Student: The target is Gar1, a protein of the archaeal H/ACA RNA-protein complex, and the binder is a nanobody of 121 residues. Both are numbered sequentially along the chains shown.
Target sequence: MKTVGVLTAISRRGELIVKLKEEYRGEKVAFDFRGTPVGEVRRVTGPVNSPYLILRCLLKDPNQLNRLLGRELFLGPESVKRRRVRRKLKESERDGRRRL
Starting binder sequence: QVQLVETGGGSVQAGDSLTLSCAASERIDKFYHMGWYRQVPGKEREPVAALNNEFGIVNYADSVEGRFTISRDNAKNTMYLRMSSLKPEDTAVYYCAADRERSSGSYYDYWGQGTQVTVSS

Predicted complex (target, then binder):
């Protein structure tokens, strides 16, 4: 995966604010280093010389989210689409222990 | 409990190659995540390489991209880290890690004991 930038803040609405390190090219989903989906890309914002990426948060556990603050996030392949990620996350939540 | 055992560490010269192995006591195709981490004394453990079985995603730290390759052999229940073009800054204790649960946070459930890699200039 390609590094997108650093998770610098979480907005009052729970959006993920990522300081961009690379040019954003239209990928849909951001992941942590392990490949866990953490956010859906919504928009690019901020000054031209210091742009930010705004993500809809996919994580429900605030401890997991807080551990990502200051860490790099990664853009997945364009083949990994928002609906597929949402479906898999929902399935895993309902059946979270069955694979053990 | 799952047990992970690293082998293949050692001392080498800059530019050399080395392959680490991580043998698991259970089937590795049942894990959500597997990965390699490294730690230099006095510093925080840092990620090296990871794979996600659910999405078929492989990731590398920027410092090792193009030089290191994570792989696995499900029949042998073993994960590998092939390290090429080694540099003195790759000197560290290398740990393999795995988890079964998507929501275990940023920490893996299972860790190996670590194996030392030392790269001389």
């Amino acid at each position: 995966m390609k590094t997108v930038g650093v998770l610098t803040a979480i907005s009052r609405r729970g959006e993920l604010i990522v300081k961009l390190k690379e040019e954003y090219r239209g990928e849909k989903v951001a992941f942590d280093f392990r490949g866990t989906p953490v956010g859906e890309v919504r928009r690019v914002t901020g000054p031209v010389n210091s742009p930010y990426l705004i993500l809809r948060c996919l994580l429900k556990d605030p401890n997991q989210l807080n551990r990502l603050l200051g860490r790099e996030l990664f853009l997945g392949p364009e083949s990994v689409k928002r609906r597929r990620v949402r479906r898999k996350l929902k399935e895993s939540e309902r059946d979270g222990r069955r694979r053990l | 409990q799952v047990q992970l055992v690293e082998t293949g560490g050692g001392s080498v010269q800059a530019g050399d190659s080395l392959t680490l192995s991580c043998a698991a006591s259970e089937r590795i195709d049942k894990f959500y995540h597997m990965g390699w981490y490294r730690q230099v004394p006095g510093k925080e453990r840092e990620p090296v390489a990871a794979l996600n079985n659910e999405f078929g995603i492989v990731n590398y730290a920027d410092s090792v991209e193009g030089r290191f390759t994570i792989s696995r052999d499900n029949a042998k229940n073993t994960m590998y880290l092939r390290m090429s073009s080694l540099k003195p800054e790759d000197t560290a204790v290398y740990y393999c890690a795995a988890d079964r649960e998507r929501s275990s946070g940023s920490y893996y459930d299972y860790w190996g004991q670590g194996t030392q890699v030392t790269v001389s200039s």
Student: How does the starting design sit on the target?

Tutor: Its CDR2 lies along a largely greasy strip. F55 packs on target P37, V85 and K88, I57 on target M1, F31 and G35, and A50 on target F33. The N59 side chain hydrogen-bonds to the backbone of target F33, and E54 packs on target K88. In CDR3, D99 forms a salt bridge with target R34, Y108 packs on that same arginine, and R102 reaches target K88, L89 and S92. In CDR1, Y32 hydrogen-bonds to target R99 and H33 to target T36. All of this is modelled: structures and outcomes alike come from computed interface scores, not from experiments.

Student: The first design carries Y to V at position 32, I to V at 57, G to D at 105 and Y to F at 107. How does it compare with the start?

Tutor: Predicted binding is reduced, so the start stays the best design so far. V32 loses the hydrogen bond to target R99, and V57 no longer packs on target F31. The pose shifts too, and E54 and F55 lose target K88. Valine is smaller than isoleucine, so it may fill the space at 57 less well.

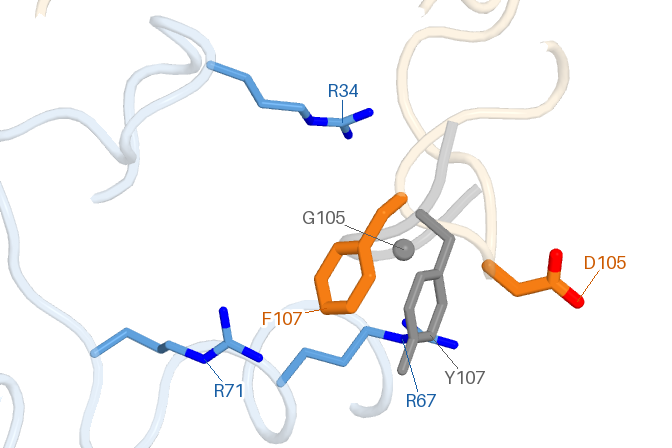
G to D at 105 and Y to F at 107 near target R34, R67 and R71, with old side chains gray, new ones orange and target residues blue. These views use one predicted model apiece and draw its polar contacts as dashes; the text counts only contacts that most of the models share.

Student: Next, again from the start: H to Y at position 33, L to E at 51, E to I at 54 and Y to H at 108.

Tutor: This design is far inferior by the score and is not carried forward. The model finds no placement it trusts, so there are no new contacts to read. What is at stake is H33 on target R34 and T36, E54 on target K88, and Y108 on target R34. One likely factor is that isoleucine removes the negative charge facing target K88.

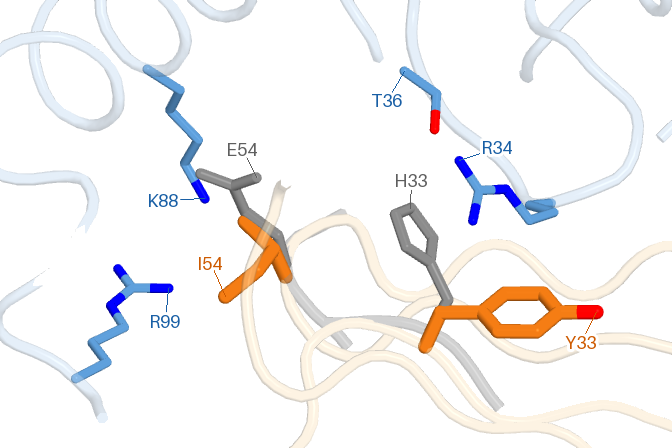
E to I at 54 and H to Y at 33, with target R34, T36, K88 and R99.

Student: What about V to L at position 58, N to L at 59, E to Q at 101 and S to H at 103?

Tutor: They are expected to hurt badly, and the start remains the reference. Again no dependable pose emerges. Before the change, N59 packs on target F33 and its side chain bonds to that residue's backbone; the other three positions touch the target lightly or not at all. Leucine has no polar group to replace that bond, which probably contributes.

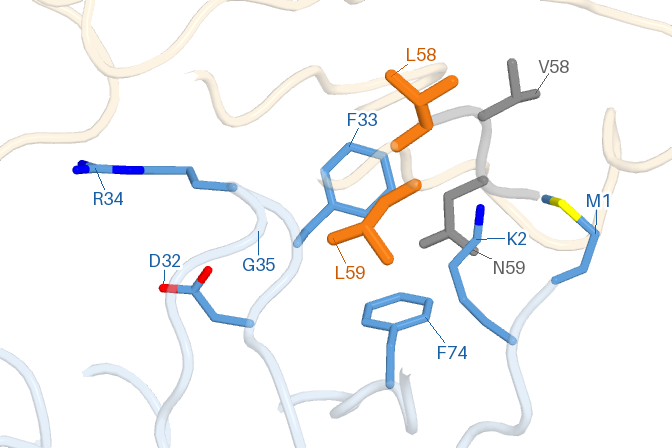
N to L at 59 and V to L at 58, with target M1, F33, G35 and F74 among the residues drawn.

Student: Now R to K at position 102, G to D at 105, S to V at 106 and Y to S at 108.

Tutor: Predicted binding is reduced, and the start is kept. The new pose is too uncertain to interpret. In the start, R102 holds target K88 and S92, S106 hydrogen-bonds to target R67, and Y108 packs on target R34. Serine lacks tyrosine's aromatic ring, so weaker packing on target R34 is a plausible part of the loss.

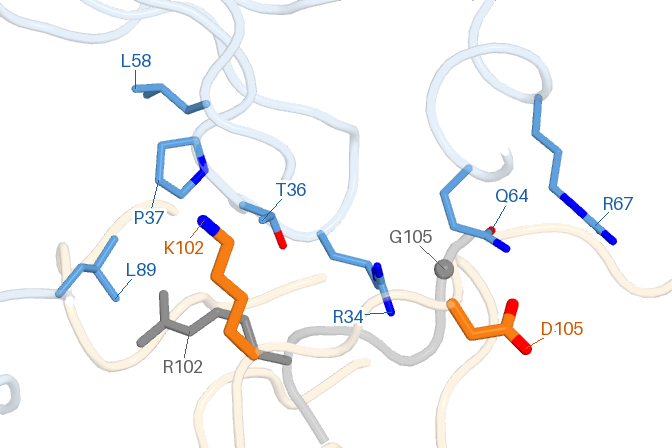
R to K at 102 and G to D at 105, with target R34, T36, Q64, R67 and L89 among the residues drawn.

Student: Then H to A at position 33, S to R at 104, G to A at 105 and Y to D at 107?

Tutor: Predicted binding is improved, and this becomes the best design so far. A33 gives up the bond to target T36, but Y32 picks it up. A105 keeps its backbone bond to target R34, D107 adds another, and N52 gains a side-chain bond to the backbone of R34. R104 only grazes target D61 and Q64. Aspartate's negative charge probably suits the positive surface around target R34 and R67, though the four mutations are not separated.

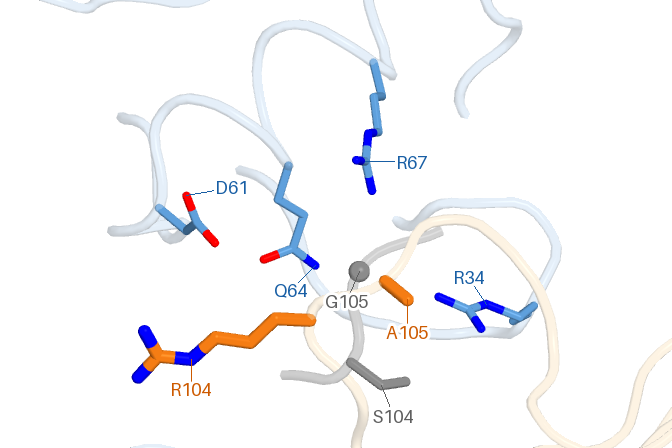
G to A at 105 and S to R at 104, with target R34, D61, Q64 and R67.

Student: Building on that design, what do A to W at position 50, F to V at 55 and A to W at 105 do?

Tutor: They are expected to hurt severely, so the best design so far stands. No reliable pose comes back. A50 packs on target F33, F55 on target P37 and K88, and A105 bonds through its backbone to target R34. Tryptophan is far larger than alanine, so crowding at 50 and 105 is a reasonable suspicion.

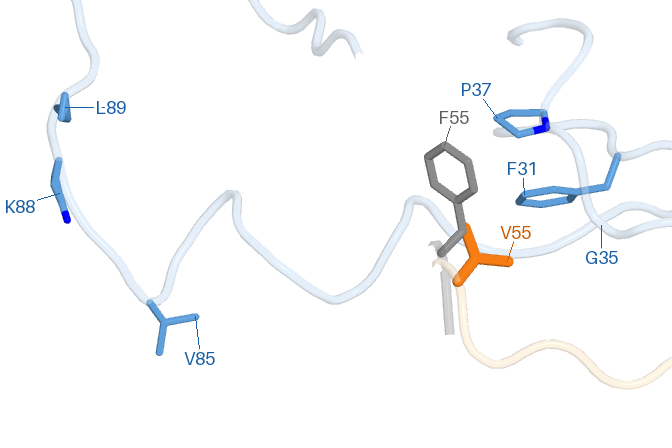
F to V at 55, with target F31, P37, V85 and K88 among the residues drawn.

Student: And E to P at position 54, V to L at 58, A to P at 105 and D to Y at 107?

Tutor: This design is inferior by the score and is dropped. P54 loses the backbone bond to target K88. P105 trades its bond to target R34 for packing on target L59, Q64 and L68, while Y107 keeps its backbone bond to R34 and packs on target R67. New packing evidently doesn't compensate. Two negative charges disappear beside a basic surface, which may be why.

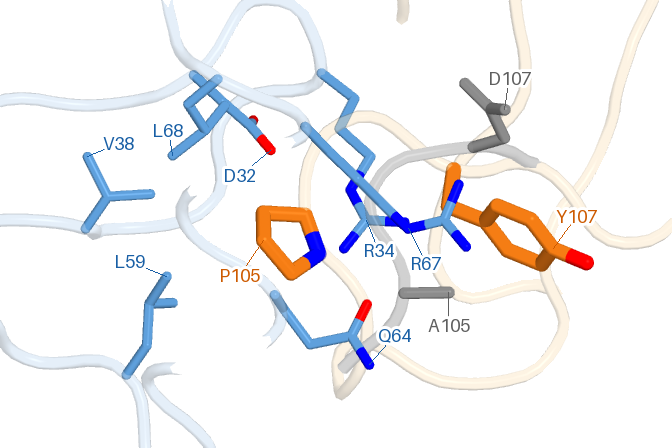
A to P at 105 and D to Y at 107, with target R34, L59, Q64, R67 and L68 among the residues drawn.

Student: How about F to W at position 55, N to D at 59 and R to S at 104?

Tutor: Predicted binding is strongly reduced, with nothing carried forward. The interface can't be modelled with confidence. By now N59 packs on target M1, F33 and F74 as well as bonding to the backbone of F33. Aspartate puts a charge where a neutral amide fits, a possible cause, but W55 and S104 change at the same time.

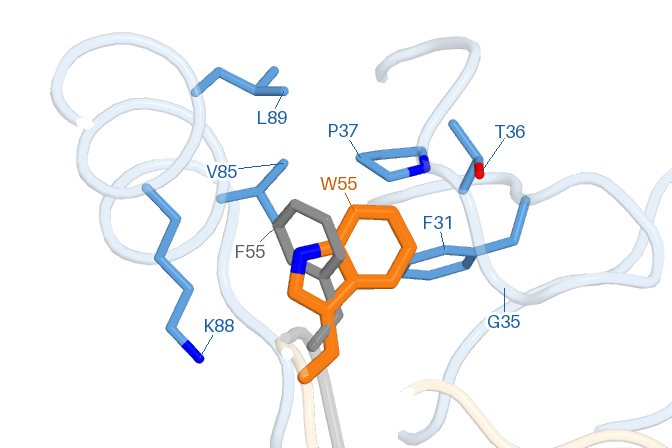
F to W at 55, with target F31, P37, V85 and K88 among the residues drawn.

Student: Next come I to P at position 57, D to E at 99 and R to K at 102.

Tutor: They are expected to hurt, and the best design so far is unchanged. E99 preserves the salt bridge with target R34, but P57 loses target M1, F31 and G35, and K102 loses its hydrogen bond to target S92. The pose moves, and F55 leaves target P37. Proline offers less greasy bulk than isoleucine, which may explain the empty spot at 57.

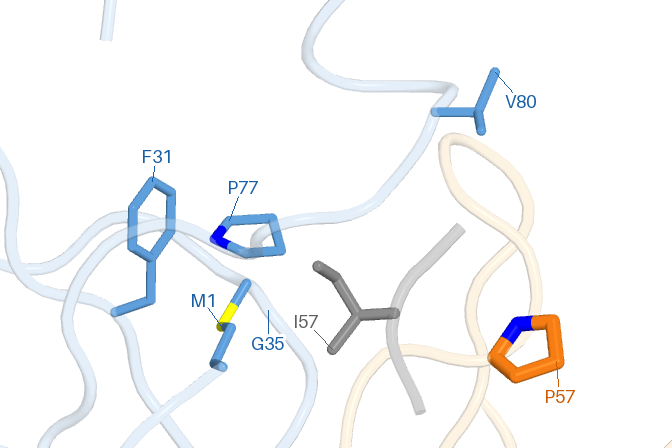
I to P at 57, with target M1, F31, G35, P77 and V80.

Student: What if N becomes D at both 52 and 59, A becomes G at 105 and S becomes F at 106?

Tutor: The result is far inferior by the score, and it is set aside without a usable pose. N52's side chain bonds to the backbone of target R34 and G35, and N59's to that of target F33. Both mutations swap a neutral amide for a negative charge, which may disturb those bonds; G105 and F106 could also contribute.

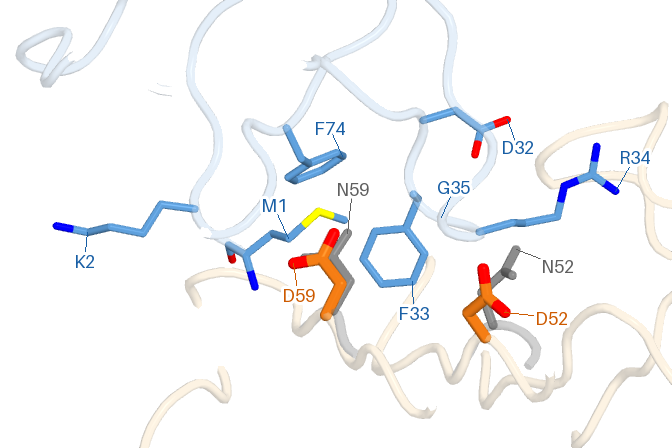
N to D at 59 and 52, with target M1, F33, R34, G35 and F74 among the residues drawn.

Student: Now N to L at position 53, F to Y at 55 and S to G at 106.

Tutor: Predicted binding is improved, giving a new best design so far. L53 has no steady contact, just like N53. Y55 stays on target P37 but leaves K88. G106 exchanges packing on target R67 for a backbone bond to target D32. As the pose shifts, A33 packs on target R34 and R102 bonds to the backbone of target P37. With no side chain, glycine may let the loop come closer at 106.

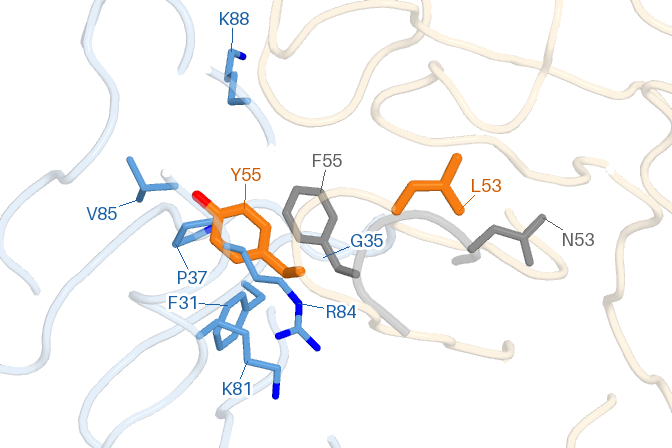
F to Y at 55 and N to L at 53, with target F31, P37, V85 and K88 among the residues drawn.

Student: From there, A to G at position 33, Y to R at 55, I to H at 57 and G to F at 106?

Tutor: Predicted binding is reduced, so these are not kept. R55 actually gains contacts, including target F31, P77, E78 and V80, and F106 packs on target R67, L68 and R71. But G33 loses target R34, and H57 trades target F31 and G35 for P77 and V80. More contacts don't mean a better score here. Histidine is more polar than isoleucine, so it may suit that greasy spot less.

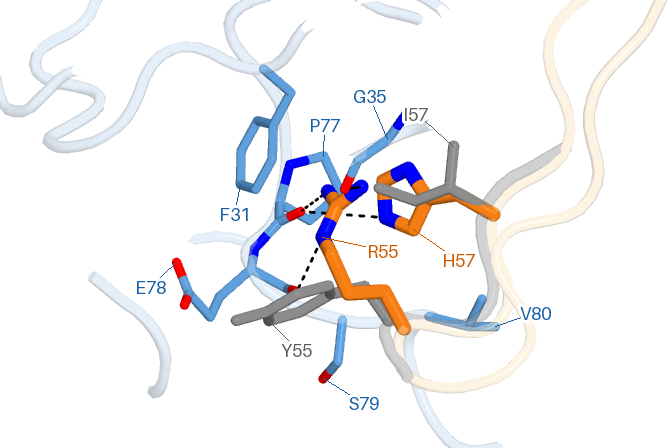
Y to R at 55 and I to H at 57, with target F31, G35, P77, E78 and V80 among the residues drawn.

Student: And N to T at position 52, Y to R at 55 and D to Y at 107?

Tutor: This is expected to hurt a great deal, and the best design so far holds. No pose is trustworthy. N52 bonds to the backbone of target R34 and G35, Y55 packs on target P37, and D107 makes a salt bridge with target R67. Tyrosine can't supply the charge for that bridge, a likely part of the drop.

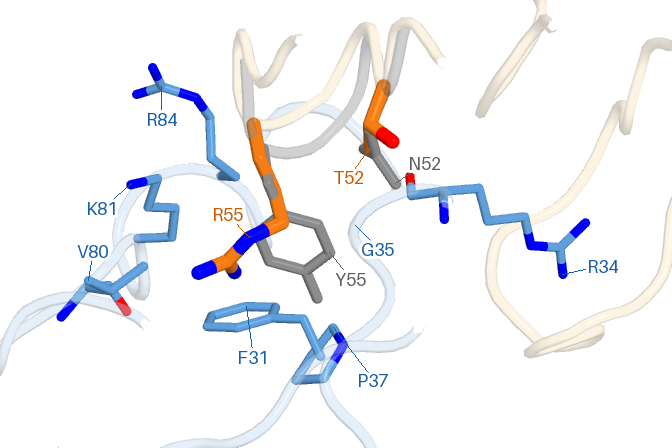
Y to R at 55 and N to T at 52, with target R34, G35, P37 and R84 among the residues drawn.

Student: Next, Y to A at position 32, I to L at 57, E to D at 101 and S to T at 103.

Tutor: This design is superior by the score and becomes the best design so far. A32 gives up the bond to target T36. L57 packs on target M1, F31 and P77, and D101 gains a backbone bond to target R34. With the shifted pose, E54 forms a salt bridge with target K88, and Y55 adds target F31 and V85. Leucine keeps isoleucine's greasy bulk, which plausibly helps at 57, though no single mutation can claim the gain.

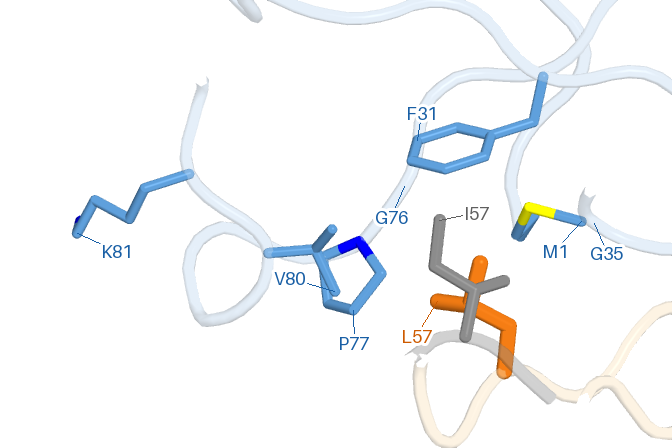
I to L at 57, with target M1, F31, G35, P77 and V80 among the residues drawn.

Student: What follows from V to M at position 58, N to W at 59, T to S at 103 and A to T at 105?

Tutor: Predicted binding is greatly reduced, so the previous design stays. The model can't settle on a pose. At risk are V58's backbone pairing with target M1, N59's hold on target F33, and A105's backbone bonds to target Q64 and R67. Tryptophan is much bulkier than asparagine and may not fit at 59.

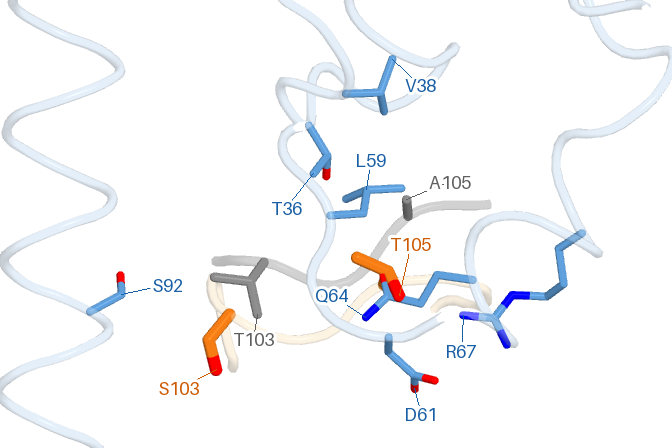
A to T at 105 and T to S at 103, with target T36, L59, Q64 and R67 among the residues drawn.

Student: And A to W at position 33, N to W at 59, D to Y at 99 and R to N at 104?

Tutor: It is far inferior by the score and isn't adopted; once more, no pose can be relied on. A33 and D99 both pack on target R34, and D99 also forms a salt bridge with it. Tyrosine can't carry that negative charge, which probably matters, alongside the bulk added at 33 and 59.

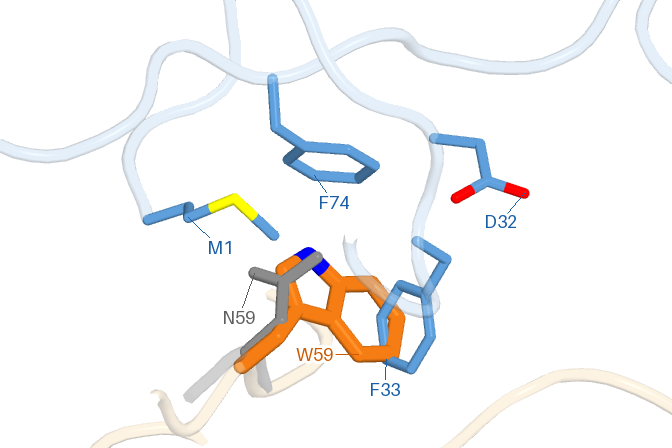
N to W at 59, with target M1, D32, F33 and F74.

Student: Which design is the overall best, then?

Tutor: The one with A32, L57, D101 and T103, built on the two earlier improvements. It is predicted to be far better than the start, with a confidently modelled interface.
Final binder sequence: QVQLVETGGGSVQAGDSLTLSCAASERIDKFAAMGWYRQVPGKEREPVAALNLEYGLVNYADSVEGRFTISRDNAKNTMYLRMSSLKPEDTAVYYCAADRDRTRAGDYDYWGQGTQVTVSS

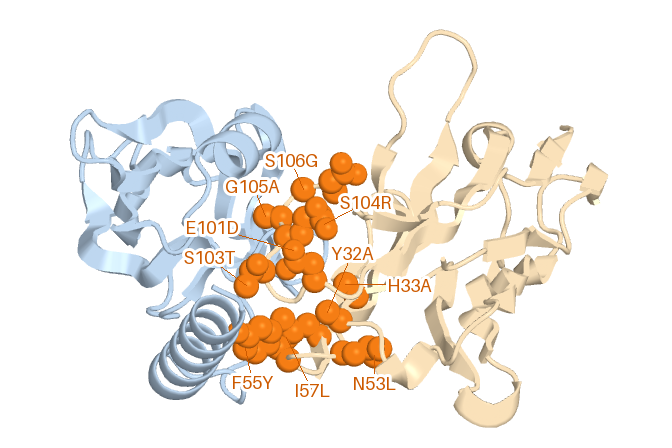
The whole final complex, with the target pale blue, the binder pale orange and the side chains that differ from the start shown as orange spheres.

Student: So what does this target want from a binder?

Tutor: The predictions favor a greasy, well-fitted CDR2 beside a CDR3 that brings negative charge to target R34 and R67. Since mutations always come in groups, each lesson is a tendency, not proof.

At 57, keep a bulky greasy side chain: leucine appears in an improved design, while valine, proline and histidine appear only in worse ones. At 55, prefer phenylalanine or tyrosine; valine, tryptophan and arginine all coincide with losses. Keep asparagine at 59, where leucine, aspartate and tryptophan all accompany large drops, and at 52, where aspartate and threonine do. Glutamate at 54 suits target K88.

In CDR3, keep aspartate at 99 for target R34 and at 107 for R34 and R67. Glutamate at 99 preserves the salt bridge, yet its design still scores worse. Small residues look best at 33, 105 and 106: alanine, alanine and glycine in the final design. Small size alone isn't enough, because glycine at 33 or 105 also appears in losing groups. Avoid large side chains there, avoid stripping negative charge from the basic patch, and don't judge a mutation by how many contacts it adds.